# Refining a nanobody against a bacterial cupin domain

The surface this nanobody covers is made mostly of loops, including the tail of the target chain, with strands and a helix alongside. It belongs to a cupin domain-containing protein from a Vulcanimicrobiota bacterium. All structures and effects on binding described here come from computation, and none has been checked by experiment.

Target sequence: MKHEFREDAFRWDGIEPSGYETGRQDVQGEGHRGVTRHIISGANGEPAAFSVRYFEVAPGGFTRLERHEHIHSVTVLRGRGHAIVGEDVHTIRAFDHIYVSPRTLHQFVNDSTEPLGFLCVVDALRDRPEPATSADIDSLQQNEVTAGHFRL

Starting nanobody: QVQLQESGGGLEQPGGSLRLSCATSGVLSSFALIGWYRQAPGKQRELVATFNSSGTTSYADFVEGRFTISRDNAKNTVYLQMNGLRPEDTAVYYCHALKVDAPLLRSLDYWGQGTQVTVSS

Folding the sequences together gives this model.
């Protein structure tokens, strides 16, 4: 099965958003903003140990600050922003790669004016994410490296 | 609780300049993100320029080097210097700030009332 990539829309034909709202319509209580997810493979019963997803984060948006046992293998396809990975802050741009190890707190943030898009490969069968705790947030706020860079 | 007040909008000719100001009631360093959005009639509000807490700036592609965001921490004021104005820059410009509230476990948005920029065609 081939899904043709449409460069002007930055989308794959026949692959629709799944599980997140689009644009800047996300409101309180979710811990994320402006995130769309597109399941490139694994949505249609394809046999595989992993799932390939494309995430896009709108300008000013961010993914939820969370951790889990399953890893992320992330390749940025467009735009720029930064990632919280544990106690580090990494600026990221197209074609950068980020590996998120088991149980490492992480978040992708788009402070820029253009969409930030990345492929994310995860285990097909995986644990549920755990949102950052109050203790996690206090720790990030007290750390000069991460203070001011995370979003809730 | 945080108040943002924009000023400096107005009518200008193509190629002209305006300087927008956003006075905040809060300390600028307490904001995770602060900057400018605009909304033209019939269009969605779009990000123009922003500062993050590291002092990193970002500009929309349509700015094309014509606008500069700056800040004065002593005055808790953010500026947008707009040069080379074009009719398509006509919009209401809004100051926006994002503040992380750790006790509420939530990021809070603050918006000004907006200032009109009109560039004659």
């Amino acid at each position: 099965m081939k899904h043709e990539f449409r460069e002007d829309a930055f989308r794959w034909d026949g692959i629709e958003p799944s599980g997140y709202e689009t644009g800047r319509q996300d409101v309180q209580g979710e811990g994320h903003r402006g995130v769309t997810r597109h399941i490139i493979s694994g949505a249609n019963g394809e046999p595989a140990a992993f799932s390939v997803r494309y995430f896009e984060v709108a300008p000013g948006g961010f993914t939820r600050l969370e951790r889990h046992e399953h890893i992320h293998s992330v390749t940025v396809l467009r735009g720029r922003g930064h990632a919280i990975v544990g106690e580090d802050v990494h600026t990221i741009r197209a074609f950068d790669h980020i590996y998120v190890s088991p149980r490492t707190l992480h978040q992708f943030v788009n402070d820029s004016t253009e969409p930030l898009g990345f492929l994310c490969v995860v285990d097909a069968l995986r644990d549920r994410p755990e949102p950052a705790t109050s203790a996690d947030i206090d720790s990030l706020q007290q750390n000069e490296v991460t203070a001011g860079h995370f979003r809730l | 609780q945080v108040q943002l007040q924009e000023s400096g909008g107005g009518l200008e000719q193509p190629g002209g300049s305006l300087r927008l100001s956003c006075a905040t009631s809060g300390v600028l360093s307490s904001f995770a993100l602060i900057g400018w959005y605009r909304q033209a009639p019939g269009k969605q509000r779009e990000l123009v320029a922003t500062f993050n807490s590291s002092g990193t700036t970002s500009y929309a592609d349509f700015v094309e080097g014509r606008f500069t965001i700056s800040r004065d921490n002593a005055k808790n004021t953010v500026y947008l210097q707009m040069n080379g104005l074009r009719p398509e820059d006509t919009a209401v410009y809004y100051c926006h700030a994002l503040k992380v509230d750790a006790p509420l476990l939530r990021s809070l948005d603050y918006w000004g009332q907006g200032t009109q920029v009109t560039v004659s065609s």

Residues are numbered sequentially along each chain, not by an antibody numbering scheme. At the start, CDR2 and nearby framework residues lie against the target's Asp111–Glu114 loop, and CDR2 also reaches target Arg80, Gly148 and His149. CDR3 meets the tail at target Phe150–Leu152 and forms a salt bridge with target Arg33. Each mutant is built on the incumbent, the best design so far, and compared with it.

## 1. Ser107Arg

Ser107Arg, in CDR3, ranks far worse than the starting design and is dropped. The serine hydrogen-bonds to the backbone of target Leu152, partly through its own backbone. The mutant has no reliable modeled pose, so its contacts are unknown. A long, positive side chain may be hard to fit so near target Arg33 and Arg151.

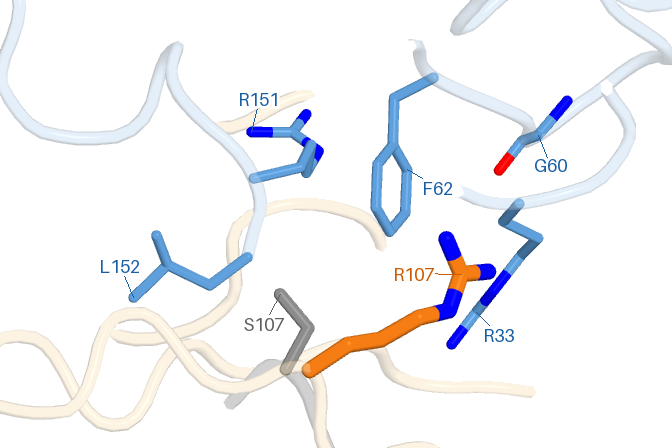
Ser107Arg laid onto the earlier pose, with the old side chain in gray, the new one in orange, and target Arg33, Phe62, Arg151 and Leu152 in blue. Each close-up shows one of several predicted models, with close polar atoms joined by dashes; only those that persist from model to model count as bonds in the text.

## 2. Ser53Ala

With Ser53Ala in CDR2, the nanobody outperforms the starting design in silico and becomes the incumbent. Serine both rests against target Gly148 and hydrogen-bonds to its backbone, while alanine keeps only the packing. The hydrogen bond may not have repaid the cost of stripping water from the hydroxyl.

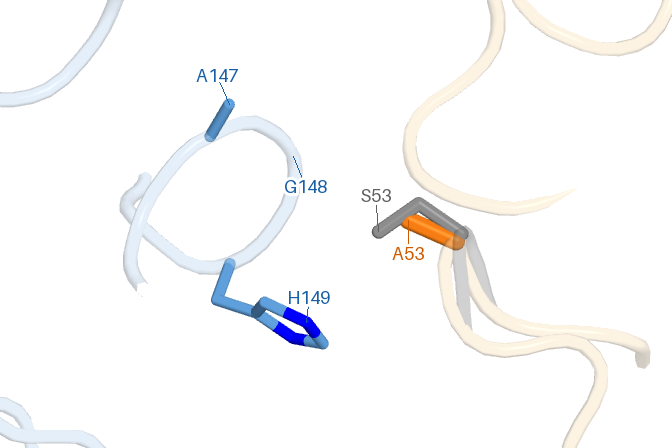
Ser53Ala beside target Ala147, Gly148 and His149.

## 3. Leu105Arg

The CDR3 substitution Leu105Arg ranks better and is carried forward. Leucine only grazes target Ile137 and Leu152. Arginine packs against Ile137, in the target's helix, and hydrogen-bonds to the backbone of target Ala132. The gain probably reflects its reach and its combination of a hydrocarbon stem with a hydrogen-bonding tip.

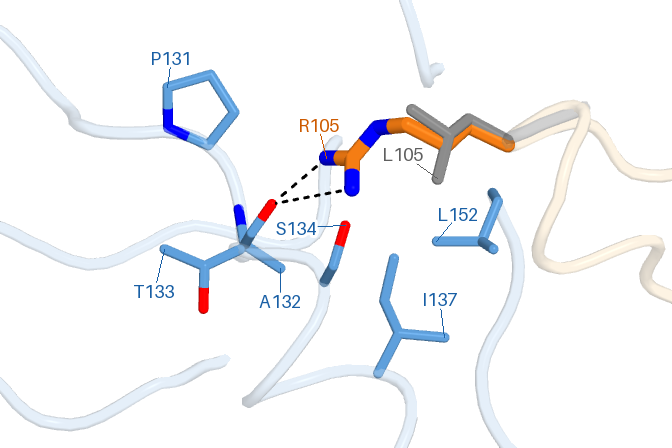
Leu105Arg with target Ala132, Ser134, Ile137 and Leu152.

## 4. Ala32Ser

Ala32Ser, in CDR1, ranks about level with the incumbent and is not adopted. Alanine makes slight contact with target Gly148 and Arg151, whereas serine packs on Gly148 and hydrogen-bonds to its backbone. Meanwhile, binder Ser107 loses a backbone hydrogen bond to target Arg33, so the changes may offset each other.

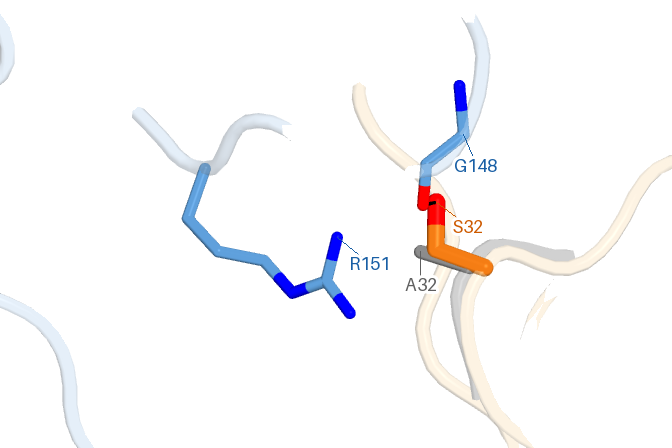
Ala32Ser next to target Gly148 and Arg151.

## 5. Val100Thr + Arg105Asp + Arg106Pro

Together, Val100Thr + Arg105Asp + Arg106Pro underperform in silico by a wide margin, and the incumbent stays. In its CDR3, Val100 packs on target Leu152, Arg105 engages target Ala132 and Ile137, and Arg106 brushes target Gln28 and Leu152. The mutant cannot be placed with confidence. Threonine adds polarity, aspartate is short and reverses the charge, and proline constrains the loop, but their individual effects cannot be separated.

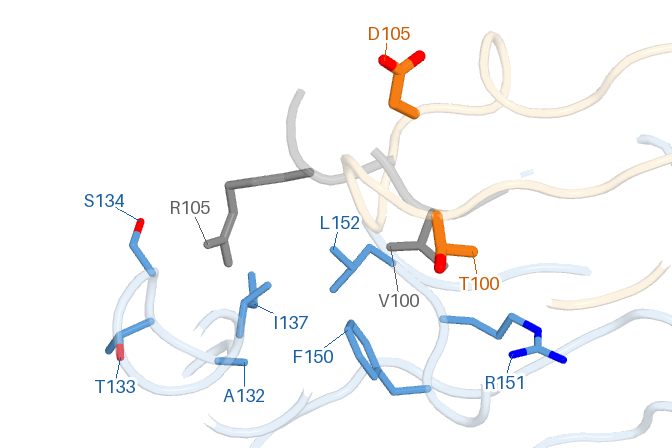
Val100Thr and Arg105Asp laid onto the earlier pose, near target Ala132, Ile137, Phe150 and Leu152.

## 6. Ser107Asp

Ser107Asp ranks far worse and is discarded. Aspartate packs on target Arg151 and Leu152 and still hydrogen-bonds to the Leu152 backbone. It gives up serine's backbone-to-backbone bond there, along with the contacts to target Arg33 and Phe62. Binder Arg105 also switches from target Ala132 to Ser134. Since both charges fare badly at position 107, this site may be a poor place to bury either.

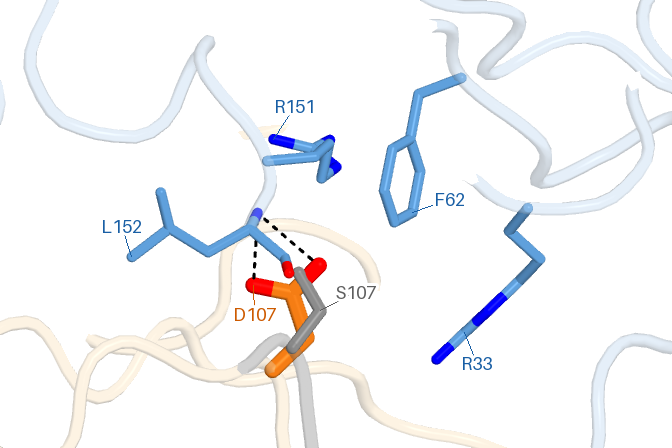
Ser107Asp among target Arg33, Phe62, Arg151 and Leu152.

## 7. Thr56Asp

Thr56Asp in CDR2 leaves the ranking essentially unchanged, so the incumbent stands. Neither side chain makes a lasting contact with the target, which probably explains why the added charge matters so little.

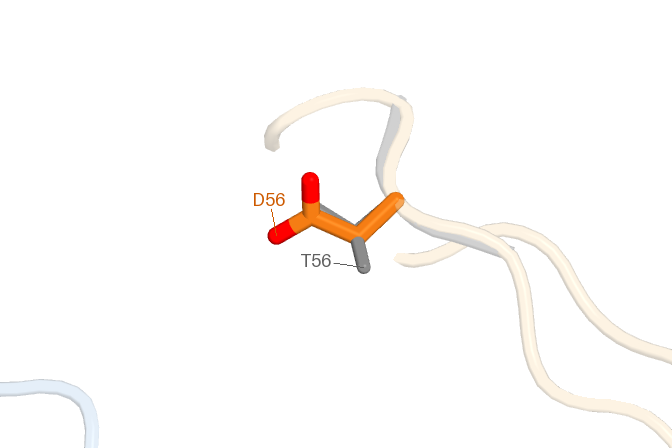
Thr56Asp, with no target residue close enough to draw.

## 8. Leu98Glu

The CDR3 mutant Leu98Glu heavily underperforms the incumbent in silico and is rejected. Leucine lightly touches target Arg33 and Arg151, while glutamate forms salt bridges with both and packs on Arg151. Binder Ala53 gains packing on target His149, but binder Ser107 loses its contacts with target Arg33 and Phe62. The salt bridges may not compensate for removing a carboxylate from water and disturbing its neighbors.

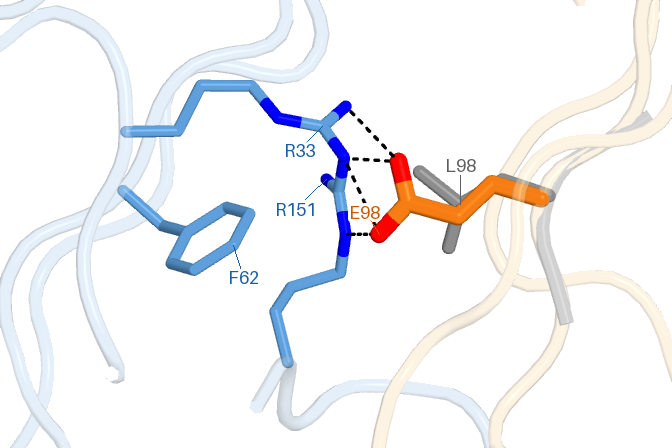
Leu98Glu with target Arg33, Phe62 and Arg151.

## 9. Ala32Ser + Thr56Asp + Ala102Val

Ala32Ser + Thr56Asp + Ala102Val ranks better, and all three substitutions enter the incumbent. Binder Ser32 again bonds to the backbone of target Gly148, and Asp56 still has no steady partner. In CDR3, Val102 packs against target Ile137 and Gln141, which alanine hardly reaches. Elsewhere, binder Ser58 gains a hydrogen bond to target Thr113, and Ser107 loses its bond to target Arg33.

The first two substitutions are neutral alone, which makes the valine's fuller packing a plausible explanation. It is never tried by itself, however, so the credit belongs to the combination.

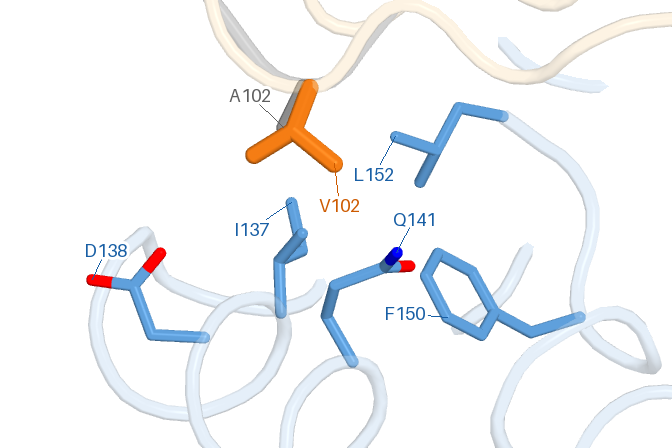
Ala102Val near target Ile137, Gln141, Phe150 and Leu152.

## 10. Arg106Lys

Arg106Lys ranks on a par with the incumbent and is set aside. Arginine skims target Gln28 and Leu152, and lysine skims only Leu152, while binder Leu98 settles against target Arg151. Exchanging one long, positive side chain for another appears to matter little at this edge of the interface.

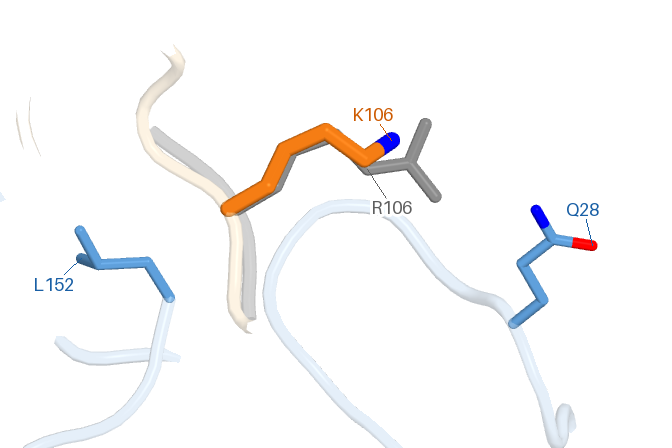
Arg106Lys beside target Gln28 and Leu152.

## 11. Ser32Tyr

Ser32Tyr underperforms in silico, and serine is retained. The ring packs on target Gly148, Phe150 and Arg151 but forfeits the hydrogen bond to the Gly148 backbone. In CDR2, Asn52 loses its contacts with target Asp111, and Ser58 its packing on target Ser112. The extra bulk may shift the nanobody, gaining contact on the tail at the expense of the loop.

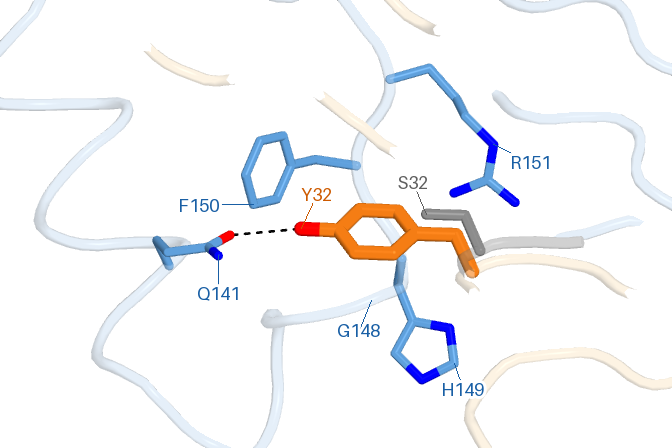
Ser32Tyr against target Gly148, Phe150 and Arg151.

## 12. Leu28Ile

The ranking hardly moves with Leu28Ile in CDR1, and the substitution is not kept. Neither residue is in steady contact with the target, so swapping these similar hydrophobic side chains has little to act on.

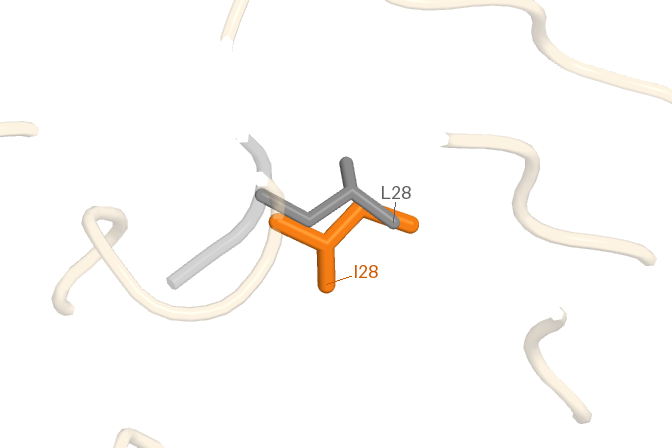
Leu28Ile, too far from the target for any of its residues to be drawn.

## 13. Ser107Asn

Ser107Asn ranks about the same as the incumbent, which remains in place. Asparagine packs on target Leu152 and hydrogen-bonds to its backbone, but lacks serine's backbone-to-backbone bond and packing on target Phe62. Among other shifts, binder Thr50 gains a hydrogen bond to target Asp111 as Asn52 loses one, and Arg105 moves from target Ala132 toward Ser134.

Aspartate, similar in shape, loses several of the same contacts and fares much worse. Although it was tried on an earlier incumbent, the contrast suggests that its charge is the problem.

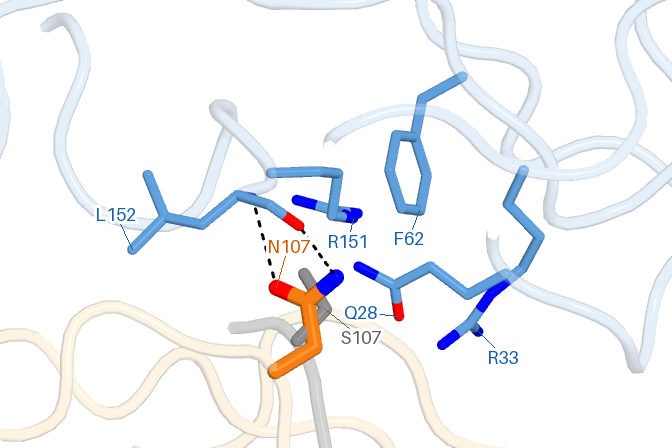
Ser107Asn with target Arg33, Phe62, Arg151 and Leu152.

## 14. Ser32Asp

With Ser32Asp the design ranks worse, so serine stays. Aspartate packs on target Gly148 without hydrogen-bonding to its backbone. Binder Asn52 loses its hydrogen bond to target Asp111, and Ser107 comes off target Phe62. Alanine does about as well as serine here, so the missing bond to Gly148 is unlikely to be the whole reason. Taken with tyrosine, the result suggests a preference for small, uncharged side chains.

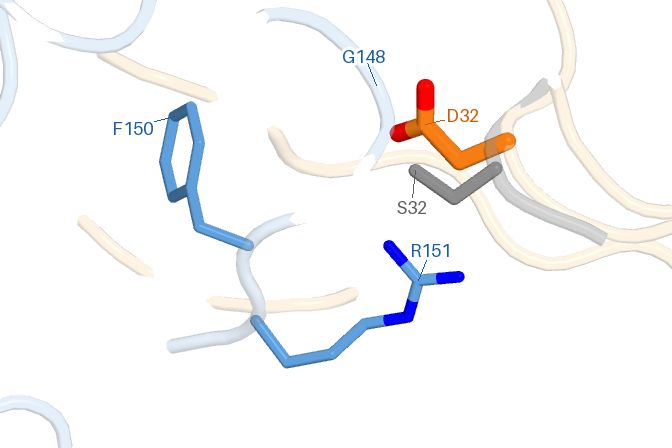
Ser32Asp near target Gly148, Phe150 and Arg151.

## 15. Leu98Phe

Leu98Phe ranks far below the incumbent and goes no further. The ring packs on target Arg33, Phe62 and Arg151, much more extensively than leucine does. Yet binder Ser107 loses its packing on Phe62 and its backbone-to-backbone bond with target Leu152. Like glutamate, phenylalanine adds contacts while unsettling Ser107, which suggests that this space suits a modest aliphatic side chain.

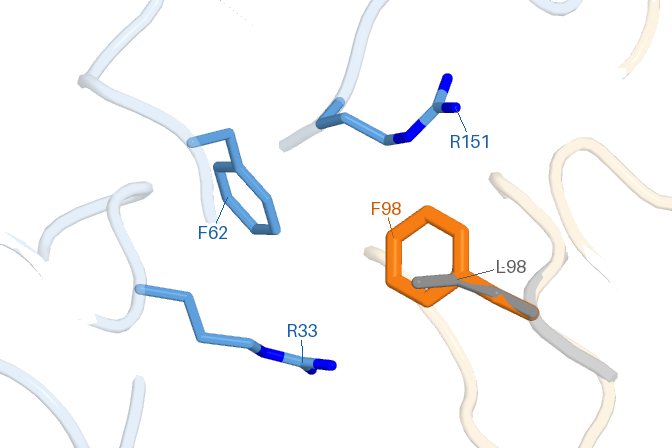
Leu98Phe among target Arg33, Phe62 and Arg151.

## 16. Asn52Pro

Asn52Pro, in CDR2, outperforms the incumbent in silico and is adopted. Proline keeps asparagine's packing on target Asp111 but cannot make its hydrogen bond. The surrounding contacts reorganize: binder Thr50 bonds to the Asp111 backbone, Asp56 forms a salt bridge with target Arg80, and Ser58 packs on target Thr113. Hydrogen bonds from binder Ser54 to target His149 and from Ser58 to target Arg80 disappear. Proline's rigid ring may hold CDR2 in a shape that fits this surface better.

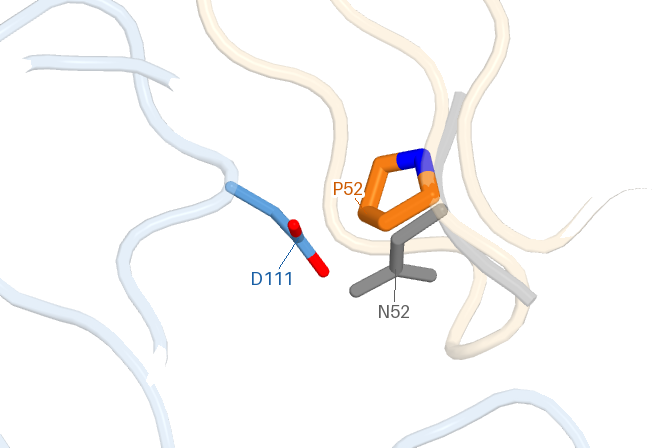
Asn52Pro against target Asp111.

## The final design

The best design carries Ala32Ser + Asn52Pro + Ser53Ala + Thr56Asp + Ala102Val + Leu105Arg. It ranks far better than the starting nanobody, and its interface is predicted with confidence.

Final nanobody: QVQLQESGGGLEQPGGSLRLSCATSGVLSSFSLIGWYRQAPGKQRELVATFPASGDTSYADFVEGRFTISRDNAKNTVYLQMNGLRPEDTAVYYCHALKVDVPLRRSLDYWGQGTQVTVSS

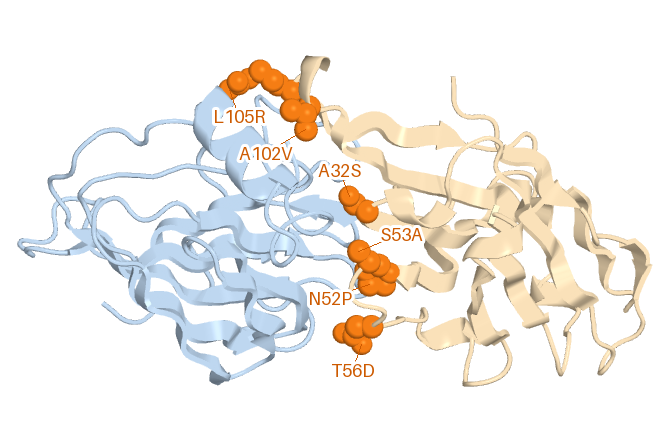
The final complex, with the target in pale blue, the nanobody in pale orange, and side chains that differ from the start as orange spheres.

## What this target wants from a binder

Along the target's Asp111–Thr113 loop, the predictions favor close packing from binder Leu33, Leu47 and Pro52, with hydrogen bonds from Thr50, Ser58 and the Tyr59 backbone. Binder Asp56 and Asp109 pair with target Arg80 and Arg33, respectively, though Asp56 finds its partner only once Pro52 is present.

Beside target Gly148, the models prefer small, uncharged residues: alanine at binder position 53, and serine or alanine at 32. Further along the tail, Leu98 and Val100 supply aliphatic packing, and a neutral, polar serine or asparagine at 107 bonds to the backbone of target Leu152. At the helix, the predictions favor a long, hydrogen-bonding arginine at 105 and, less certainly, valine at 102, both against target Ile137.

The predictions argue against arginine or aspartate at 107, glutamate or phenylalanine at 98, tyrosine or aspartate at 32, and the combination Val100Thr + Arg105Asp + Arg106Pro. Conservative swaps at 28 and 106 change little. On this surface, an added salt bridge or aromatic contact can come with weaker predicted binding, so judge each substitution by its effect on neighboring contacts as well as its own.